This site poses a mixed chemical problem: an antibody must cover hydrophobic side chains on a set of strands while accommodating a charged arginine and lysine nearby. The target is a Roadblock/LAMTOR2 domain-containing protein from Batrachochytrium dendrobatidis.

Target sequence: MLQCSTGVYITLLATFSKPTLFTFNPGIVIATHEGSVIRSTLDNIQTPQISTLVVQLAARGKSVVRDLDPEDELTFLRIRSKKHEIMVAETKQYLLIVIQNPHEL

Starting antibody Fv: VH: EVQLVESGGGLVQPDGSLRLSCAVSGYDDEYIQYDNWIRQTPGKGLEWVASVIQGINPLYNPSVKGRITISRDGSKNTFYLQMNSLRAEDTAVYYCAKDEEDEGRIISSVWGQGTLVTVSS VL: DIQLTQSPSSLSASVGDRVTITCRASKSISDDYGNELNWYQQKPGRAPKLLIYATSNLQSGVPSRFSGSGSGTDFTLTISSLQPEDFATYYCQQDSLTSATFGQGTKVEIK

All structures, and all gains or losses in binding, are computed rather than measured. Numbering is sequential along each chain, and antibody residues are marked heavy-chain or light-chain.

Initially, heavy-chain I53 and I56 cover the hydrophobic patch around target L96, while light-chain E36 and D95 form salt bridges with target R39. Each design mutates the running best, beginning with this antibody.

## Design 1: CDR-H2 and CDR-L1

What does heavy-chain I53F + light-chain G34K do?

Prediction: The modelled interaction gets weaker. Beforehand, the isoleucine touches target L96 and the glycine backbone hydrogen-bonds to target R39 and S40. Larger side chains might crowd these spots, but the variant cannot be placed reliably.

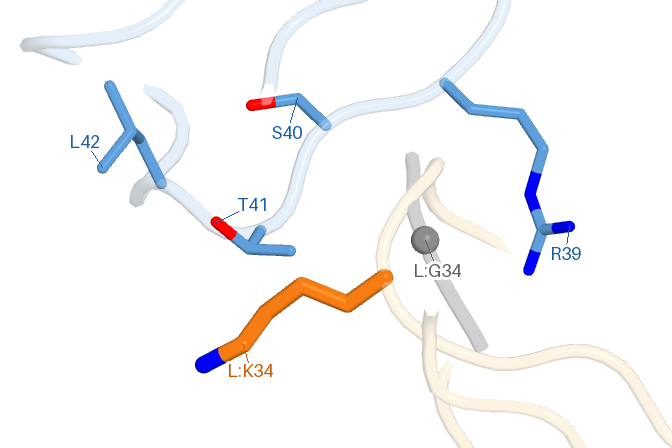
Light-chain G34K overlaid on the earlier pose, with the old residue gray, the new orange and target R39, S40 and T41 blue. Only one of the repeated predictions is pictured each time, with dashes for its possible hydrogen bonds; some don't hold up in repeat predictions, and the text doesn't count them.

## Design 2: CDR-H1, CDR-L1 and CDR-L3

How does heavy-chain I32Y + light-chain Y33N + light-chain D95Q fare?

Prediction: It underperforms in silico. The original isoleucine contacts target I30 and Y94, the tyrosine lies against target V37, S40, N44 and T47, and the aspartate pairs with target R39. The new pose is too uncertain to show which contacts suffer.

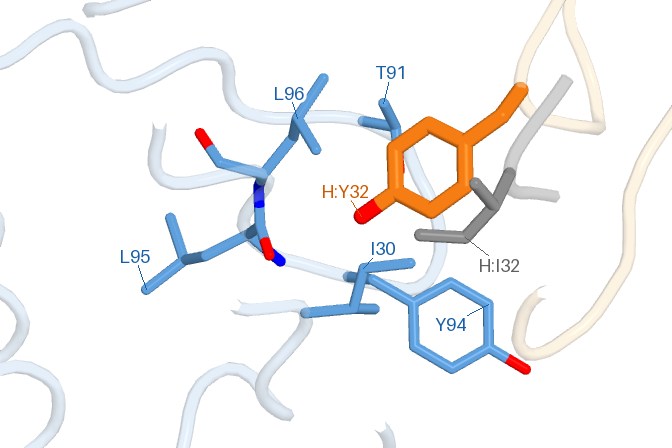
Heavy-chain I32Y near target I30, Y94 and L96.

## Design 3: CDR-H2, CDR-L2 and CDR-L3

What follows from heavy-chain L59N + light-chain Q59A + light-chain D95G?

Prediction: The set is predicted to be harmless, and the start remains the running best. Heavy-chain position 59 only grazes the target, and light-chain position 59 makes no lasting contact. Glycine gives up the salt bridge to target R39, but heavy-chain E101 now touches that arginine, perhaps compensating.

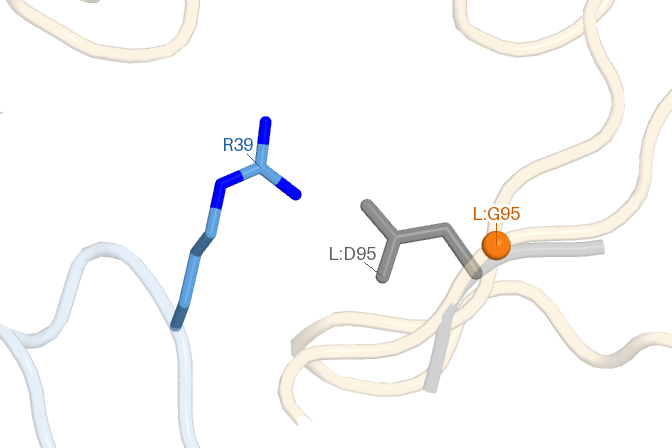
Light-chain D95G beside target R39.

## Design 4: CDR-H1 and CDR-L1

Does heavy-chain Y34F + light-chain G34L change binding?

Prediction: Modelled binding stays about level, and neither mutation is kept. Either ring just brushes target I30 and R39. Leucine trades the glycine's backbone hydrogen bonds for contact with target T41, while heavy-chain E101 replaces light-chain E36 as a salt-bridge partner of target R39.

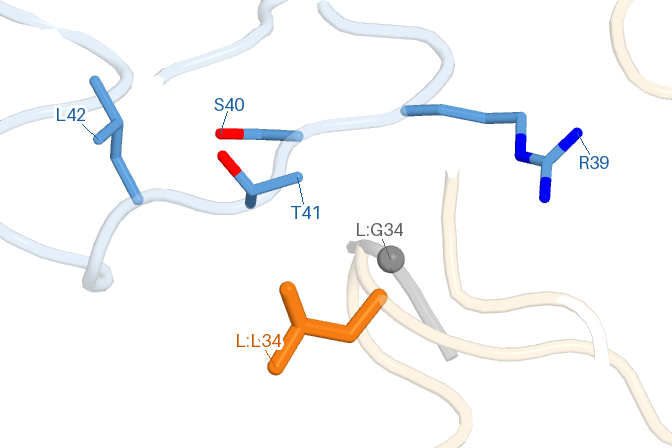
Light-chain G34L near target R39, S40 and T41.

## Design 5: CDR-H3 and CDR-L2

What happens with heavy-chain E103Y + light-chain Q59A?

Prediction: The design is predicted to bind far better and becomes the running best. Tyrosine keeps the backbone hydrogen bond to target Y94 and adds packing against target I38, while heavy-chain D29 gains contacts with target K92. Light-chain position 59 still has no steady contact, so covering hydrophobic surface with the ring is the likelier cause, though it is not tested alone.

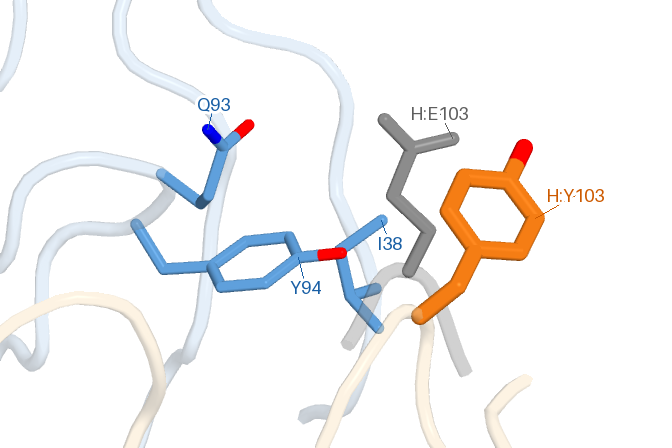
Heavy-chain E103Y with target I38, Q93 and Y94.

## Design 6: CDR-H3

What is the effect of heavy-chain E101R + heavy-chain Y103D?

Prediction: The modelled interaction gets much weaker. The glutamate's salt bridge to target R39 disappears, and the incoming arginine, plausibly repelled, finds no stable partner. Aspartate retains the backbone bond to target Y94 but loses the ring's contact with target I38.

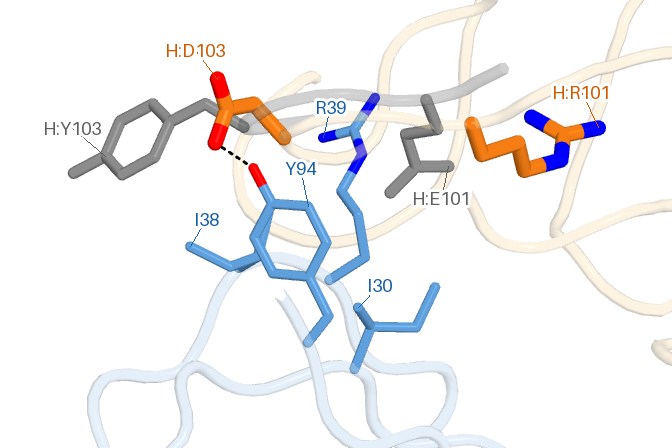
Heavy-chain E101R + heavy-chain Y103D near target I38, R39 and Y94.

## Design 7: CDR-H1 and CDR-L1

How does heavy-chain I32F + light-chain G34N compare?

Prediction: It underperforms heavily in silico. The pose shifts, with phenylalanine meeting target T91 and L96 instead of I30 and Y94, which suggests that a ring fits the isoleucine's place poorly. Asparagine keeps the backbone bond to target R39 and adds contact with S40 and T41.

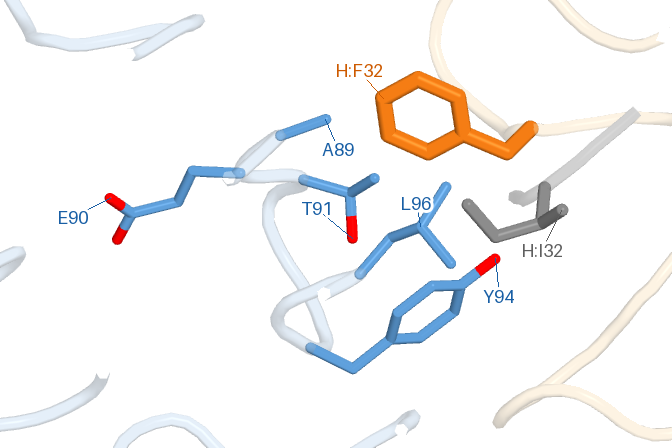
Heavy-chain I32F near target T91, Y94 and L96, with the old binder overlaid on the new pose.

## Design 8: CDR-H1, CDR-H2 and CDR-L3

Where does heavy-chain E30H + heavy-chain N57Y + light-chain D95E lead?

Prediction: This set outperforms the running best in silico and replaces it. Histidine keeps the backbone bonds to target T91 and Q93, tyrosine inherits contacts with target I28 and V98, and glutamate preserves the salt bridge to target R39. Tyrosine may cover that hydrophobic pair more fully than asparagine, but such similar contacts leave the gain unexplained.

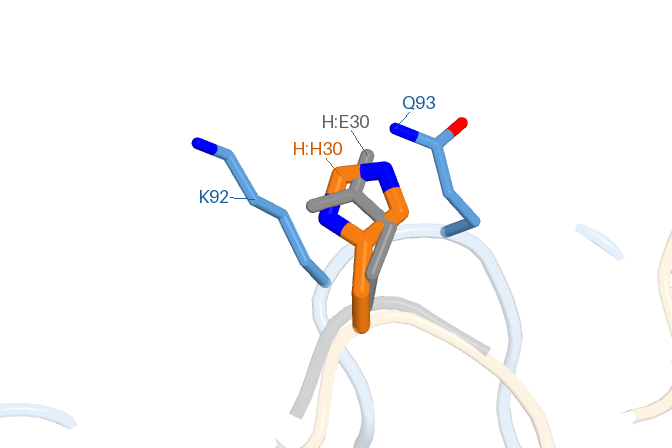
Heavy-chain E30H beside target K92 and Q93.

## Design 9: CDR-H3 and CDR-L3

What comes of heavy-chain Y103L + heavy-chain G104Y + light-chain L97N?

Prediction: Together they are predicted to be very harmful. The new tyrosine reaches target I38, R39 and Y94, but heavy-chain L103 loses the old ring's contacts. Light-chain N97 forms hydrogen bonds yet gives up target I28, so polar contacts may be a poor substitute for packing here.

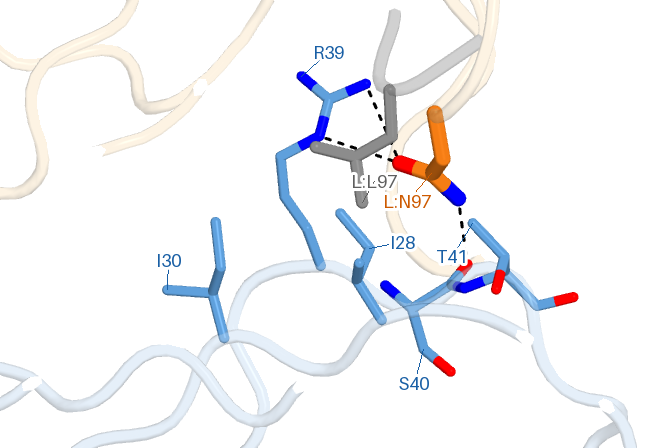
Light-chain L97N with target I28, R39, S40 and T41.

## Design 10: CDR-H3 and CDR-L1

What does heavy-chain I106Y + light-chain Y33H bring?

Prediction: Computed binding is far worse. Heavy-chain Y106 gains a hydrogen bond to target R39, and light-chain H33 still touches target V37 and R39. Across the interface, however, heavy-chain H30 loses its backbone bonds to target T91 and Q93, which may outweigh the local gain.

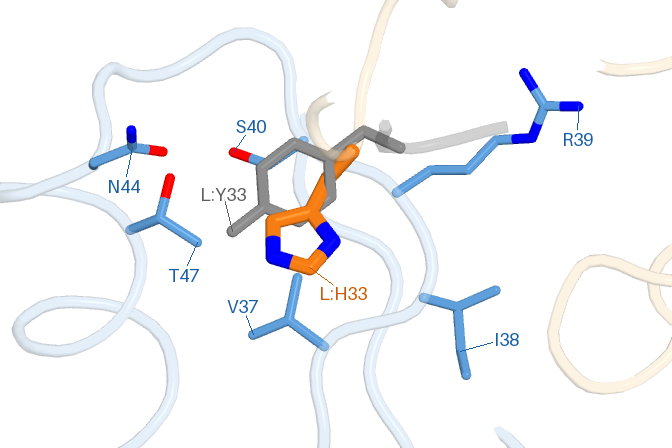
Light-chain Y33H near target V37, R39 and S40.

## Design 11: CDR-H3

How does binding respond to heavy-chain E101D + heavy-chain D102S?

Prediction: The modelled interaction weakens sharply. The shorter acid still pairs with target R39, but serine loses the hydrogen bond to target Y94, and heavy-chain Y34 loses its own to target R39. Side-chain reach probably matters in this polar network.

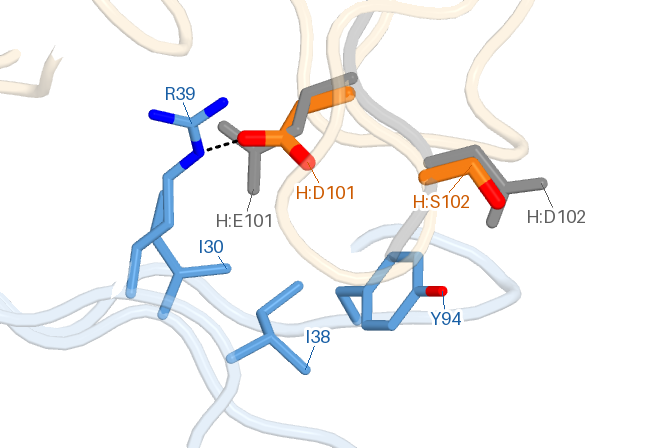
Heavy-chain E101D + heavy-chain D102S beside target R39 and Y94.

## Design 12: CDR-H1, CDR-H3 and CDR-L1

What about heavy-chain H30D + heavy-chain E101Y + light-chain Y33L?

Prediction: It is predicted to bind much worse. Aspartate gains a salt bridge to target K92 but drops the backbone bond to target T91. Heavy-chain Y101 cannot balance the charge of target R39, and light-chain L33 loses the ring's packing against target V37, R39 and S40.

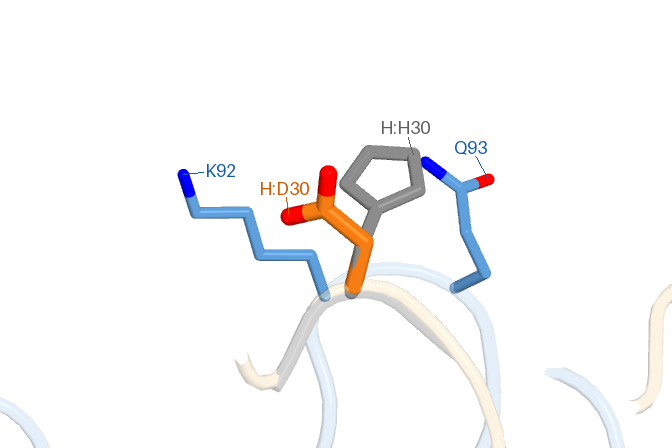
Heavy-chain H30D with target K92 and Q93.

## Design 13: CDR-H1, CDR-H2 and CDR-L3

How does heavy-chain H30E + heavy-chain Y57N + light-chain A100S perform?

Prediction: In silico, it falls far behind. With two starting residues restored, the pose shifts: glutamate lacks the backbone bonds to target T91 and Q93, and asparagine keeps target V98 but loses I28. Light-chain position 100 has no steady contact either way, though an indirect effect is possible.

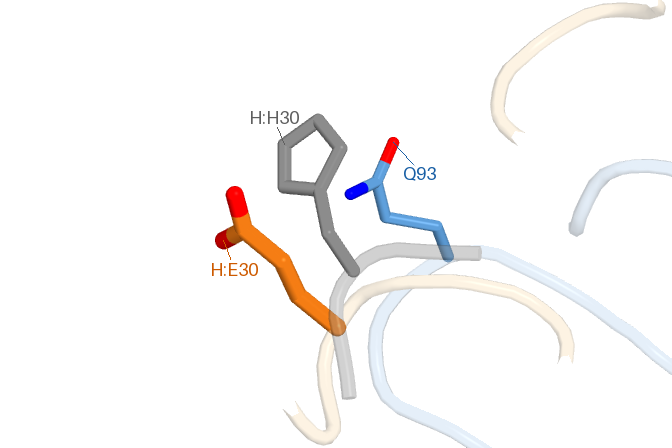
Heavy-chain H30E beside target Q93, with the old binder overlaid on the new pose.

## Design 14: CDR-H2 and CDR-L3

What results from heavy-chain Y57D + light-chain E95R?

Prediction: The pair is predicted to be strongly harmful. Aspartate loses target I28 and puts a charge against target V98, where shedding water is probably costly. The light-chain charge reversal removes a salt bridge to target R39.

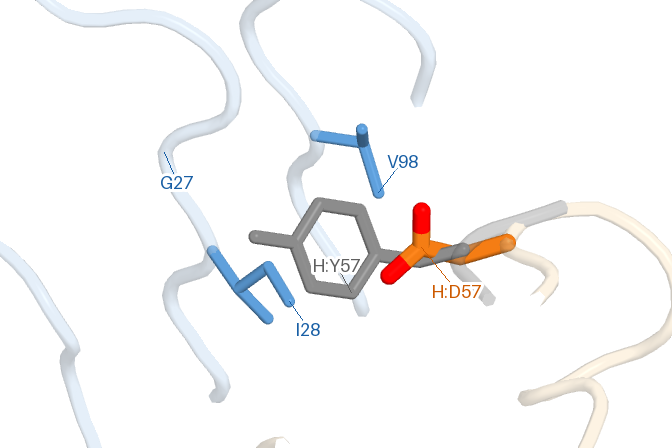
Heavy-chain Y57D near target G27, I28 and V98.

## Design 15: CDR-H1, CDR-H2 and CDR-L3

How does heavy-chain Y34V + heavy-chain Y57L + light-chain L97Q turn out?

Prediction: The modelled interaction is far weaker. In the running best, heavy-chain Y34 hydrogen-bonds to target R39, which valine's side chain cannot do, and the other two residues both cover target I28. Without a dependable new pose, the cause remains open.

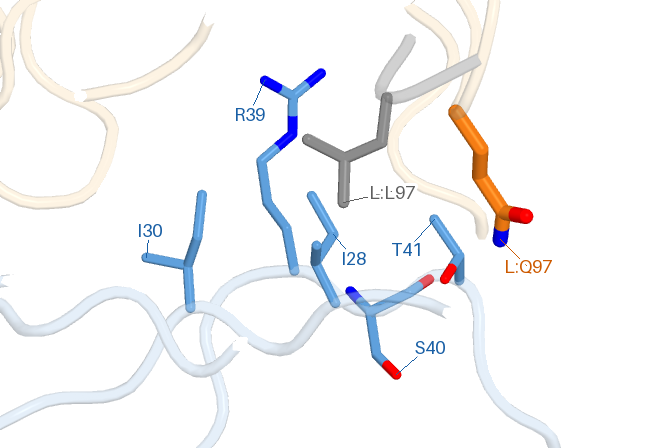
Light-chain L97Q overlaid on the earlier pose, near target I28, R39 and T41.

## Design 16: CDR-H1 and CDR-H3

What does heavy-chain D29R + heavy-chain Y103V do?

Prediction: It underperforms by a wide margin in silico. Arginine loses the backbone bond to target K92, possibly through charge repulsion. Valine touches target I30 and Y94 but lacks the tyrosine's backbone bond and its reach to target I38.

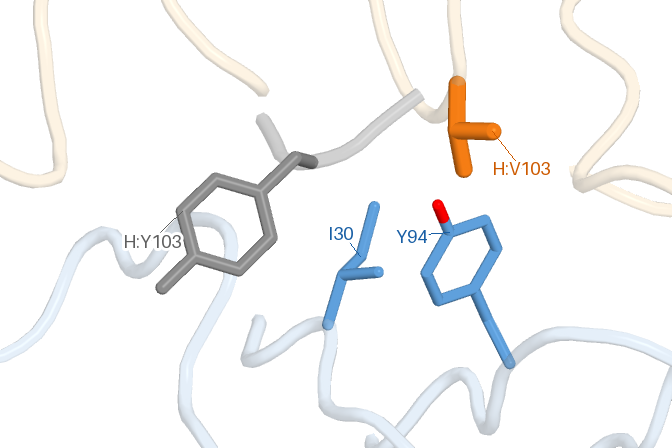
Heavy-chain Y103V near target I30 and Y94, with the old binder overlaid on the new pose.

## What this target wants

The overall best is design 8, predicted to bind far better than the start. It carries heavy-chain E30H + N57Y + E103Y and light-chain Q59A + D95E.

Final sequence: VH: EVQLVESGGGLVQPDGSLRLSCAVSGYDDHYIQYDNWIRQTPGKGLEWVASVIQGIYPLYNPSVKGRITISRDGSKNTFYLQMNSLRAEDTAVYYCAKDEEDYGRIISSVWGQGTLVTVSS VL: DIQLTQSPSSLSASVGDRVTITCRASKSISDDYGNELNWYQQKPGRAPKLLIYATSNLASGVPSRFSGSGSGTDFTLTISSLQPEDFATYYCQQESLTSATFGQGTKVEIK

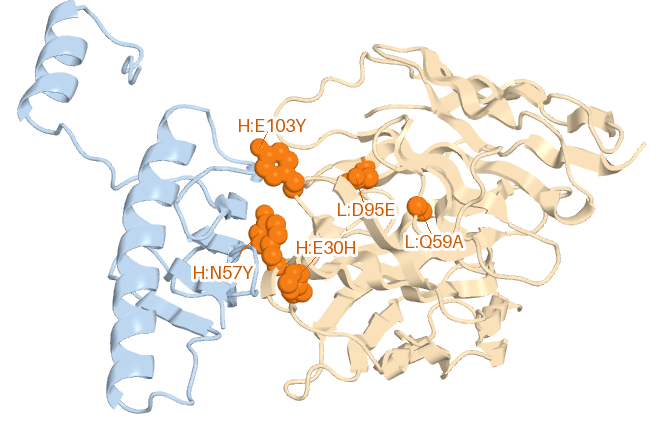
The final complex, with the target pale blue, the binder pale orange and mutated side chains as orange spheres.

The predictions favor broad hydrophobic coverage: heavy-chain Y103 on target I38, heavy-chain Y57 and light-chain L97 on target I28, light-chain Y33 on target V37, and heavy-chain I32, I53 and I56 around target L96. They also favor surrounding target R39 with acids (heavy-chain E101 and light-chain E95) and a hydroxyl (heavy-chain Y34), although the light-chain acid is dispensable in design 3. Hydrogen bonds from heavy-chain D102 and the backbones of heavy-chain D29 and H30 hold the target loop from T91 to Y94.

The predictions disfavor positive charges near target R39 or K92, aromatic rings at heavy-chain positions 32 and 53, polar residues at light-chain position 97, and smaller replacements for the interface tyrosines. Because every design combines mutations, each preference is an inference.